# Mutations in an antibody Fv modelled against UPF0235 protein E6H02_09830

The target was UPF0235 protein E6H02_09830 from the Terrabacteria group.

Target sequence: MKLLTGRMRVSVHVTPRARRAGIDRVEHNRFRVAVTAPPREGLANKAVVELLAEYFHVPRSRVRIIRGQAGRRKIVEISE

Starting Fv, numbered sequentially along each chain: VH: QVQLQESGAELVRPGASVKLSCKASGYSFTFYYMNWVKQRPGQGLEWIGNIDPKKGETNYNQKFKDKATLTVDKSSNTAYIQLSSPTSEDSAVYYCTRPGPGLSYWGQGTTLTVSA VL: DIQLTQSPALMSASPGEKVTMTCSASSSVYFMYWYQQKPRSSPKPWIYLTSNLVSGVPARFSGSGSGTSYSLTISSMEAEDAATYYCQQSKNGRWTFGGGTKLELK

The predicted pose of the binder on its target:
Amino acid sequence: MKLLTGRMRVSVHVTPRARRAGIDRVEHNRFRVAVTAPPREGLANKAVVELLAEYFHVPRSRVRIIRGQAGRRKIVEISE
Amino acid sequence: QVQLQESGAELVRPGASVKLSCKASGYSFTFYYMNWVKQRPGQGLEWIGNIDPKKGETNYNQKFKDKATLTVDKSSNTAYIQLSSPTSEDSAVYYCTRPGPGLSYWGQGTTLTVSA
Amino acid sequence: DIQLTQSPALMSASPGEKVTMTCSASSSVYFMYWYQQKPRSSPKPWIYLTSNLVSGVPARFSGSGSGTSYSLTISSMEAEDAATYYCQQSKNGRWTFGGGTKLELK
């Protein structure tokens, strides 16, 4: 996955309370993400950010949820 | 095409500081961590640390915190590892590696020999 | 830091045998990476993100696991598979490697 302008936006469908954490890339910019954290907004969102930062091998500070903080469908930005 | 080109083999006397380089091409140098890995002859792999090339911030394995200094030069897309006060224990192959979601890329390795 | 324990340290297998080696983490990780290394050669990325084969890796290899327990399996041993295999994790940007499993041809 290549950055054109030092930023990348991906759509994410989140499953909270999963048996195990996981991430599948279903299209170039679309992911399914499972987290073990409960569906309380702050806990699941923190886990999503951590997992995506690990997946991309970037510092966590470069990963930010920019839309859908309260829902299972989110837009996440990875920027320099 | 991602490439990591490491500097050539080094032979140094104990105590003579040495700096090894890793020139990156084919990707956005500042986007991913750059990692360094040590392997002594006949031994396993040891993570030395990494550097965020954008900010210059580093994370070190505690074992190497007083031995290794990681830096980057963003203008030349080059990462460096400097080893202070080398001893025979520092004789090893040193790899730079840039992990990513699909592929990890590794340099070819630089052999450092610290000759008593 | 998260310690990785590989088992067994040394094993052998005849051609055609199924091989399974394990990597146990001292606490939960998200992904496991595996490397193959032959004598006098650099380590080669082999399996990434727990279960994905690096391009060019034979289909007889597979990776699996979650949490603290991960494995690498060869469905049918080939002579060229004799090597040392290392597992690696990267949680919070900090890497650790297992001590390796040396796989010999019997």

All structures and changes in binding were computational predictions, not laboratory measurements.

## 1. VH P99I + VL K91Y + VL N92R

In the starting Fv, VH P99 of CDR-H3 lay against target H57, while VL K91 and N92 of CDR-L3 made backbone hydrogen bonds to target E54. Predicted binding under these mutations was preserved, and the starting Fv remained the parent sequence.

VH I99 kept the histidine contact, but VL Y91 only grazed the target. VL R92 formed a salt bridge with target E50 while approaching the like-charged target R60, so attraction and repulsion may have cancelled.

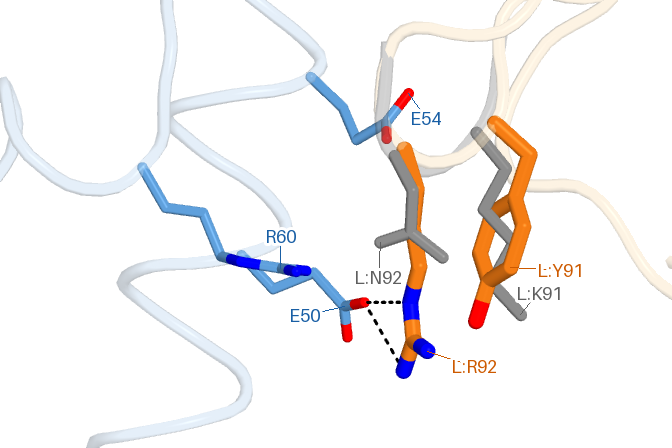
VL N92R and K91Y are shown near target E50, E54 and R60, with old side chains gray, new ones orange and target residues blue. These views use one predicted model apiece and draw its polar contacts as dashes; only those that persist from model to model count as bonds in the text.

## 2. VH G102E + VL F31L + VL N92S

VH G102 of CDR-H3 had no stable contact, VL F31 of CDR-L1 covered target I23, L51, E54 and Y55, and the VL N92 backbone bonded to target E54. Upon mutation, the complex was predicted to form more readily, and this candidate became the parent sequence.

VH E102 formed a salt bridge with target R25, and both packed against target M1 and hydrogen-bonded to its backbone. VL L31 retained only the target Y55 contact, and VL S92 kept the backbone bond. The glutamate's new interactions plausibly helped, although its effect was not isolated.

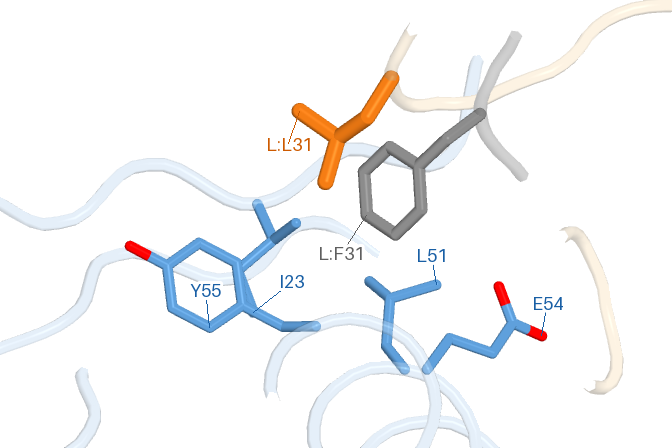
VL F31L is shown with target I23, L51, E54 and Y55.

## 3. VL Y30F

VL Y30 of CDR-L1 rested on target A21, L51 and E54. When phenylalanine was introduced, predicted binding held steady, and the parent sequence was kept. The new ring met target I23, L51 and E54, suggesting that the hydroxyl had contributed little.

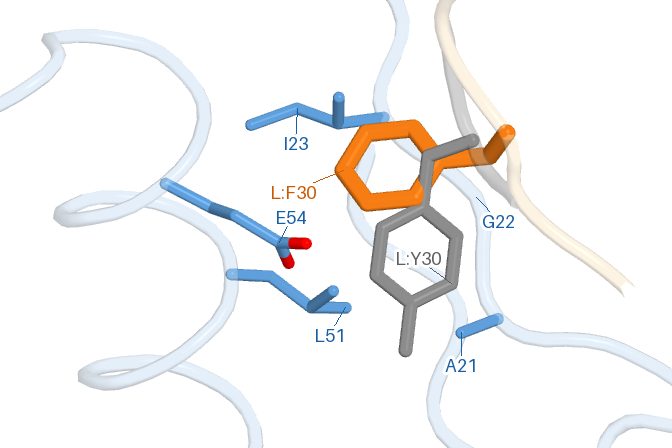
VL Y30F is shown with target A21, G22, I23, L51 and E54.

## 4. VH Y33R + VH P99Y + VL S28A

VH Y33 of CDR-H1 packed against target V58 and P59, VH P99 met target H57, and VL S28 of CDR-L1 brushed target R20. According to the prediction, this candidate bound far worse than the parent sequence.

The Fv shifted, with VH R33 and Y99 both against target H57 and the tyrosine bonding to the backbone of target E54 and Y55. VL A28 had no lasting contact. Lost packing on target V58 and P59, or crowding at the histidine, may have outweighed the new bonds.

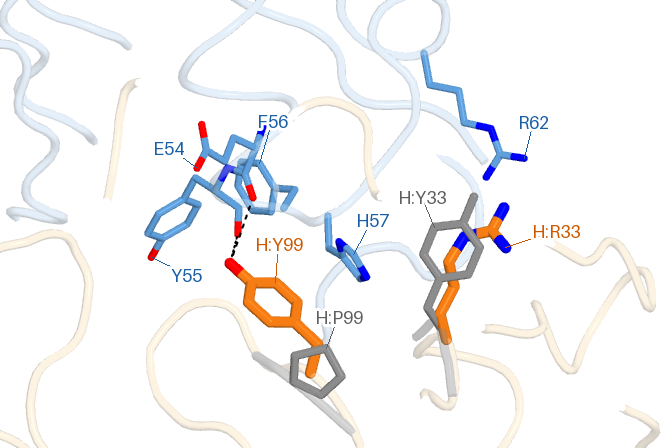
VH Y33R and P99Y are shown near target E54, Y55, H57 and R62, with the parent superimposed on the new pose.

## 5. VH P101S + VL S28T + VL Y30K

VH P101 of CDR-H3 sat against target Y55 and F56, VL S28 grazed target R20, and VL Y30 covered target A21, L51 and E54. Modelled binding under these mutations was severely impaired.

VL K30 gained a salt bridge with target E54, but VH S101 no longer reached target F56, VL T28 had no stable partner, and VL L31 lost target Y55. The ion pair probably could not repay the loss of nonpolar packing on the two aromatic rings.

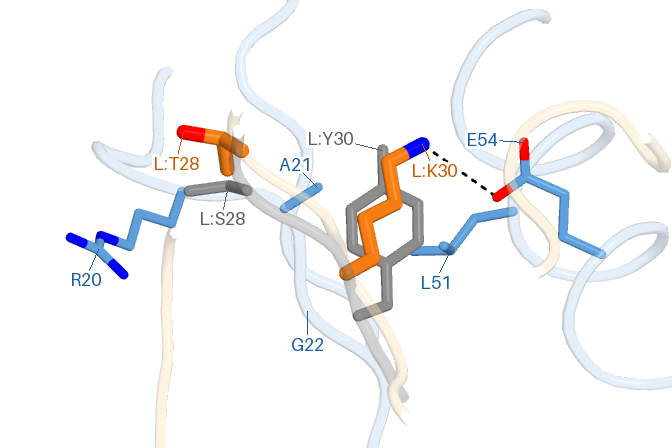
VL Y30K and S28T are shown with target R20, A21, L51 and E54.

## 6. VH F31N

VH F31 of CDR-H1 was surrounded by target L3, V58, R62, I78, S79 and E80. Upon its mutation to asparagine, the complex was predicted to form far less readily. The candidate could not be placed reliably, leaving its contacts unknown. A small amide presumably could not replace a ring spanning so much nonpolar surface.

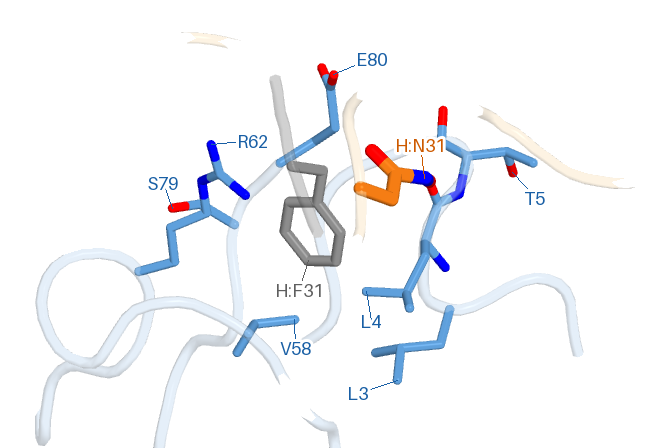
VH F31N is shown with target L3, V58, R62, S79 and E80.

## 7. VH Y32F + VH P99A + VL G93N

VH Y32 of CDR-H1 touched target V58 and VH P99 touched target H57, whereas VL G93 of CDR-L3 had no consistent partner. When the three mutations were introduced, predicted binding improved, and all were carried into the parent sequence.

VH F32 added a contact with target L3, and VH A99 stayed against the histidine. VL N93 hydrogen-bonded to the backbone of target A53 and V58. An amide suits exposed backbone near a helix end and may have supplied the gain, though this candidate did not separate the mutations.

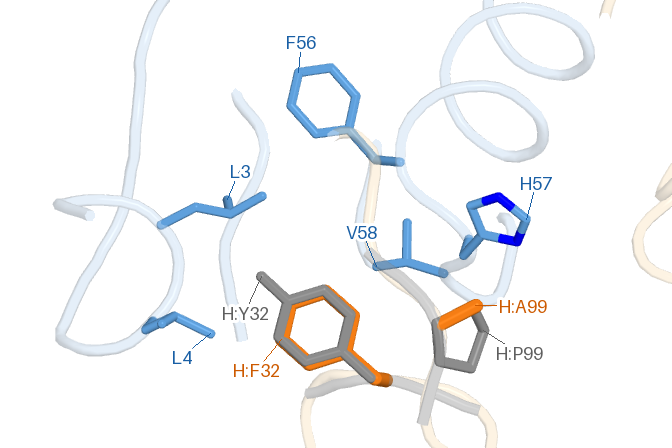
VH Y32F and P99A are shown with target L3, F56, H57 and V58.

## 8. VH F32N + VH E102D + VL S28G

VH F32 contacted target L3 and V58, VH E102 paired with target R25, and VL S28 had no stable contact. The candidate was predicted to bind worse than the parent sequence.

VH N32 exchanged its packing for a bond to the target H57 backbone, VH D102 scarcely reached target M1 and R25, and VL G28 remained unengaged. Removing the ring or shortening the acid could each have been responsible.

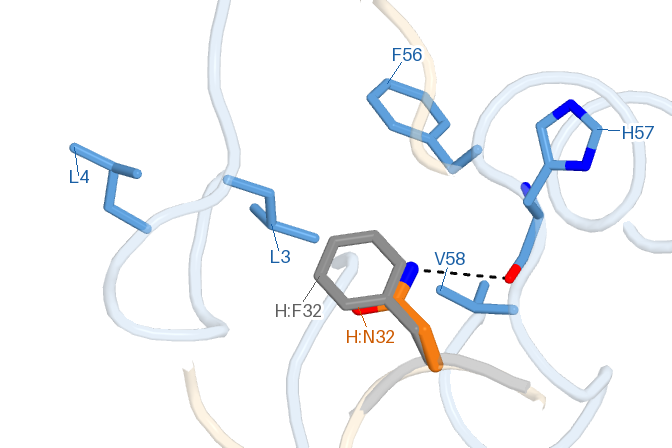
VH F32N is shown with target L3, F56, H57 and V58.

## 9. VH P101F

The VH P101 ring lay against target Y55 and F56. Computed binding under this mutation was greatly impaired.

Phenylalanine kept both partners and added target M1, while a backbone bond between VH S28 and target L4 disappeared. These contacts did not explain so large a decline. Proline's compact shape or its restraint of the loop may have mattered.

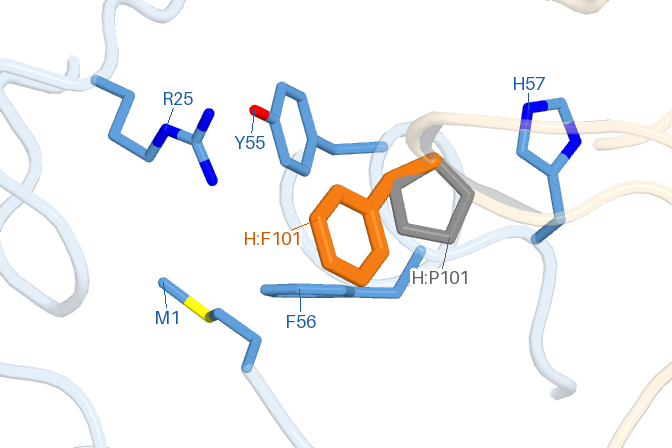
VH P101F is shown with target M1, R25, Y55 and F56.

## 10. VH Y33H + VH D52G + VL Y33L

VH Y33 covered target V58 and P59, and VH D52 of CDR-H2 touched that proline and formed a salt bridge with target R62. VL Y33 of CDR-L1 held target H57 through packing and a hydrogen bond. Upon mutation, the modelled complex formed much less readily.

VH H33 kept target P59 and made a backbone bond with target H57, but VH G52 lost the salt bridge and VL L33 disengaged. Weakening several contacts around one target loop was the likely cause.

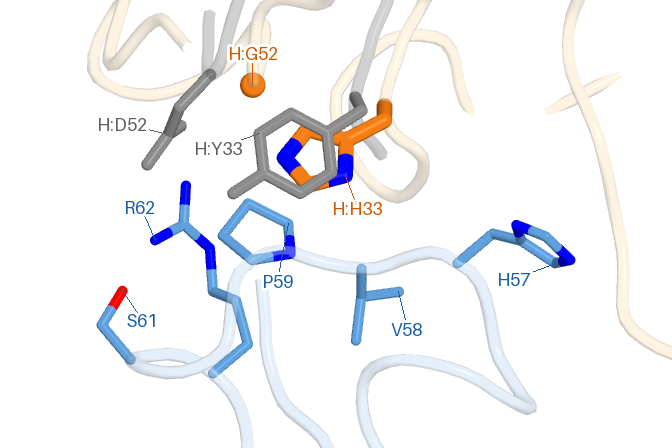
VH Y33H and D52G are shown with target H57, V58, P59 and R62.

## 11. VH F32Y

This mutation restored the starting tyrosine where VH F32 met target L3 and V58. When it was introduced, predicted binding was essentially unchanged, and the parent sequence kept phenylalanine.

VH Y32 contacted only target V58. Either ring appeared adequate, implying that the gain in candidate 7 owed more to VH P99A, VL G93N or both.

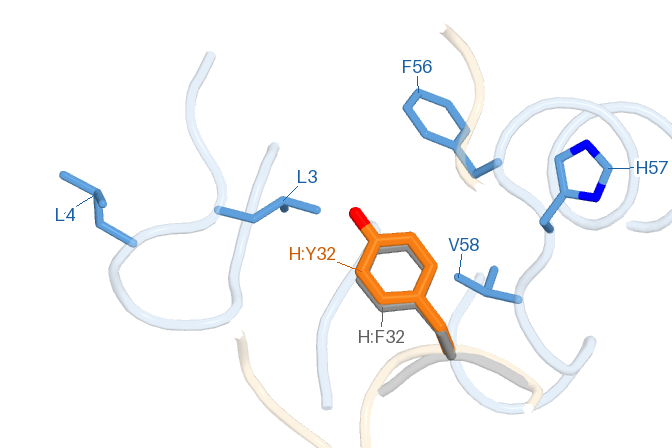
VH F32Y is shown with target L3, L4, H57 and V58.

## 12. VH K55H + VH G100Y + VL L49I

VH K55 of CDR-H2 brushed target S61, VH G100 of CDR-H3 skirted target F56 and H57, and VL L49 of CDR-L2 leaned on target Y55. According to the prediction, the candidate bound less well than the parent sequence.

VH H55 stayed peripheral, VH Y100 reached target M1 and L3, and VL I49 kept its partner. However, VH S28 and T30 lost hydrogen bonds to target L4 and E80, respectively. The added bulk may have disturbed CDR-H1, but no single mutation could be blamed.

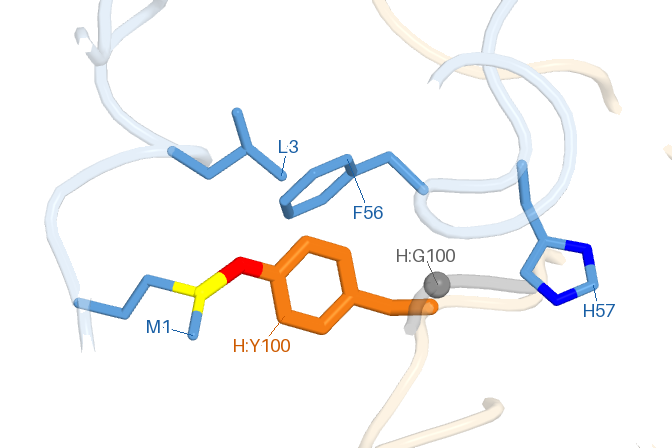
VH G100Y is shown with target M1, L3, F56 and H57.

## 13. VL L31Q

In this parent sequence, VL L31 made only glancing contact with target I23 and Y55. Predicted binding under the mutation was impaired.

VL Q31 grazed target I23 alone, and VL N93 lost its bond to the target A53 backbone. Even when loosely engaged, this largely nonpolar patch seemed to prefer leucine to an amide.

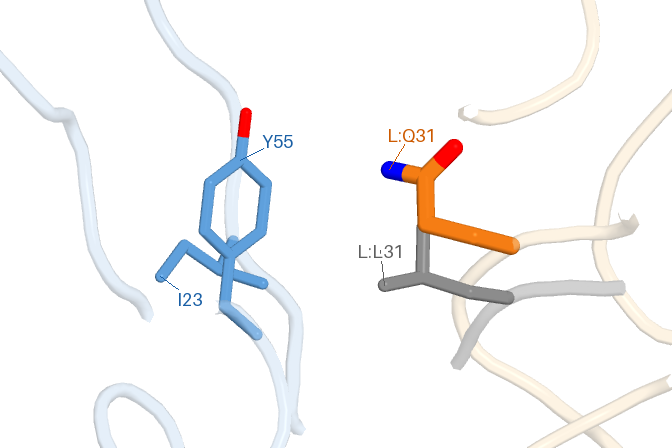
VL L31Q is shown with target I23 and Y55.

## 14. VH D52N + VH R98Q + VL Y30F

VH D52 touched target P59 and paired with target R62, VH R98 of CDR-H3 brushed target L4, and VL Y30 covered target A21, L51 and E54. Upon mutation, the complex was expected to form far less readily.

VH N52 kept its packing but lost the salt bridge, VH Q98 had no stable contact, and VL F30 retained the tyrosine's partners. Since VL Y30F alone had been neutral earlier, the VH mutations were the likelier cause, most visibly through the lost charge pair.

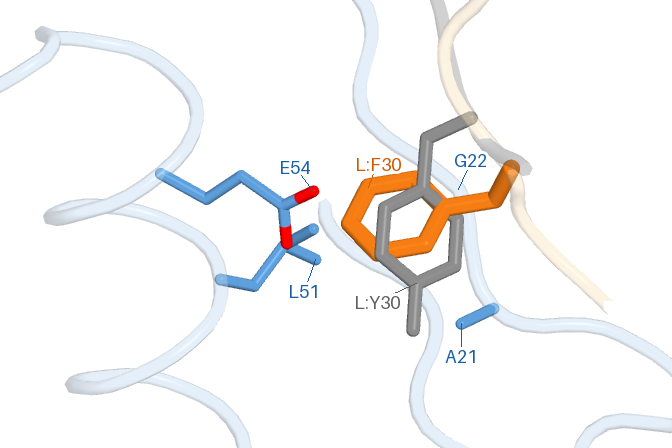
VL Y30F is shown with target A21, G22, L51 and E54.

## 15. VH Y33N + VH D52Q + VH K55S

VH Y33 and D52 together engaged target V58, P59 and R62, while VH K55 lightly touched target S61. When the mutations were introduced into the parent sequence, modelled binding declined.

The Fv moved, leaving VH N33 and Q52 in marginal contact with target H57 and R62, respectively, and VH S55 without a partner. New hydrogen bonds from CDR-H3 apparently did not compensate for the lost ring and salt bridge.

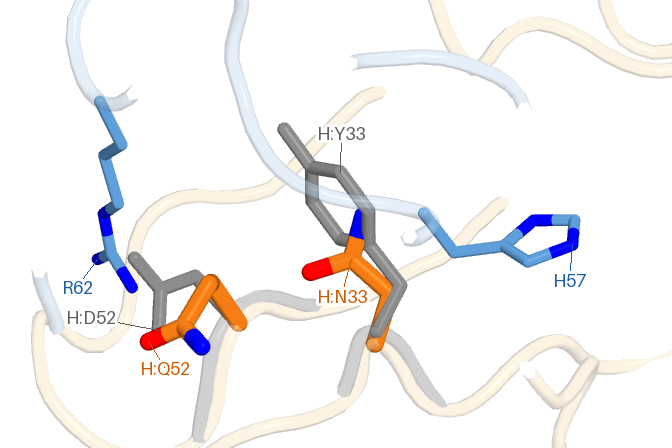
VH D52Q and Y33N are shown near target H57 and R62, with the parent superimposed on the new pose.

## 16. VL Y30A

The VL Y30 ring lay across target A21, L51 and E54. According to the prediction, the alanine candidate bound better than the parent sequence, which it replaced.

VL A30 only skimmed target A21, G22 and L51. Its neighbor VL L31, however, now packed against target I23 and E54, and VL S90 hydrogen-bonded to that glutamate, although VL S92 lost its bond there. Removing the ring probably let nearby residues settle against the target.

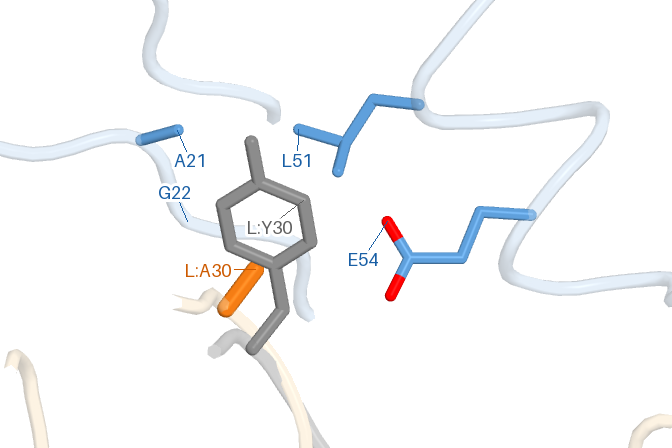
VL Y30A is shown with target A21, G22, L51 and E54.

## 17. VH F32H + VH Y33E + VL L31F

VH F32 touched target V58, and VH Y33 covered target V58 and P59 while sharing a backbone bond with target H57. VL L31 met target I23, E54 and Y55. Computed binding under these mutations was weakened.

VH H32 traded its packing for a bond to the target H57 backbone, and VH E33 kept its packing but lost its backbone bond. VL F31 added target L51. More polar side chains beside target V58 may have been unfavorable, although the larger VL residue could also have contributed.

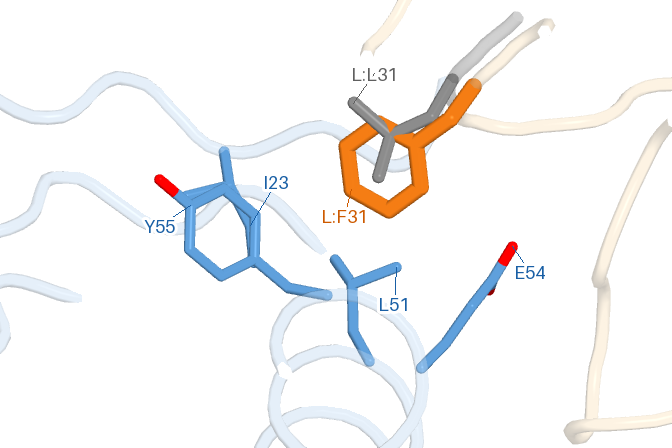
VL L31F is shown with target I23, L51, E54 and Y55.

## 18. VH F31D + VL A30L + VL L49S

VH F31 nestled among target V58, R62, I78, S79 and E80. VL A30 skimmed target A21, G22 and L51, and VL L49 rested on target Y55. Upon mutation, the complex was predicted to form much less readily, and the parent sequence was retained.

VH D31 contacted only the like-charged target E80, and VL S49 hardly reached its former partner. VL L30 packed against target G22, I23, L51 and E54. Given candidate 6, loss of the VH F31 ring was probably a major cause.

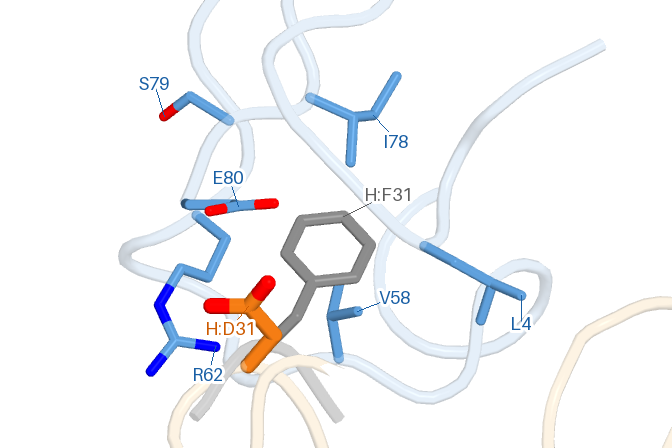
VH F31D is shown with target V58, R62, I78, S79 and E80.

## Final design and target preferences

The best design was candidate 16, carrying VH Y32F + VH P99A + VH G102E + VL Y30A + VL F31L + VL N92S + VL G93N. Its interface was modelled with confidence, and it was predicted to bind far better than the starting Fv.

Final sequence: VH: QVQLQESGAELVRPGASVKLSCKASGYSFTFFYMNWVKQRPGQGLEWIGNIDPKKGETNYNQKFKDKATLTVDKSSNTAYIQLSSPTSEDSAVYYCTRAGPELSYWGQGTTLTVSA VL: DIQLTQSPALMSASPGEKVTMTCSASSSVALMYWYQQKPRSSPKPWIYLTSNLVSGVPARFSGSGSGTSYSLTISSMEAEDAATYYCQQSKSNRWTFGGGTKLELK

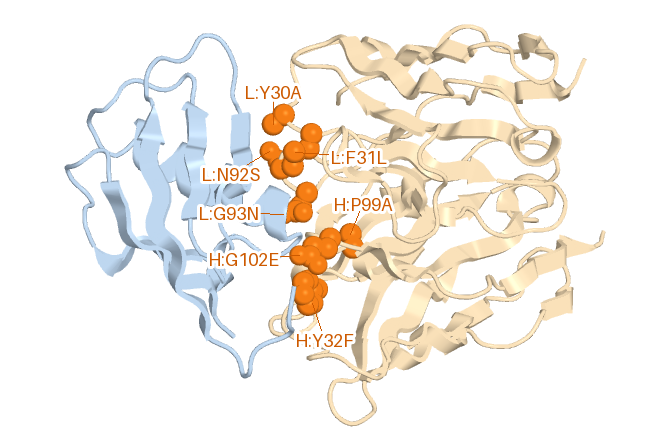
The final complex is shown with the target pale blue, the Fv pale orange and side chains differing from the start as orange spheres.

The predictions favored a binder gripping the helix end and loop from target E54 to P59, together with target R62. Single mutations supported phenylalanine at VH 31 against target V58 and I78, proline at VH 101 against target Y55 and F56, and leucine at VL 31 beside a small alanine at VL 30.

Combined mutations pointed, less certainly, to phenylalanine or tyrosine at VH 32, tyrosine at VH 33 over target V58 and P59, aspartate at VH 52 opposite target R62, and tyrosine at VL 33 on target H57. Alanine at VH 99, a glutamate at VH 102 reaching toward target M1 and R25, and an asparagine at VL 93 bonding to target backbone accompanied predicted gains.

The predictions disfavored polar replacements for the nonpolar anchors, candidates that neutralized VH D52, and those placing aromatic rings at VH 99 to 101. Added contact was an unreliable guide, since a larger ring at VH 101 lowered predicted binding whereas removing one at VL 30 raised it.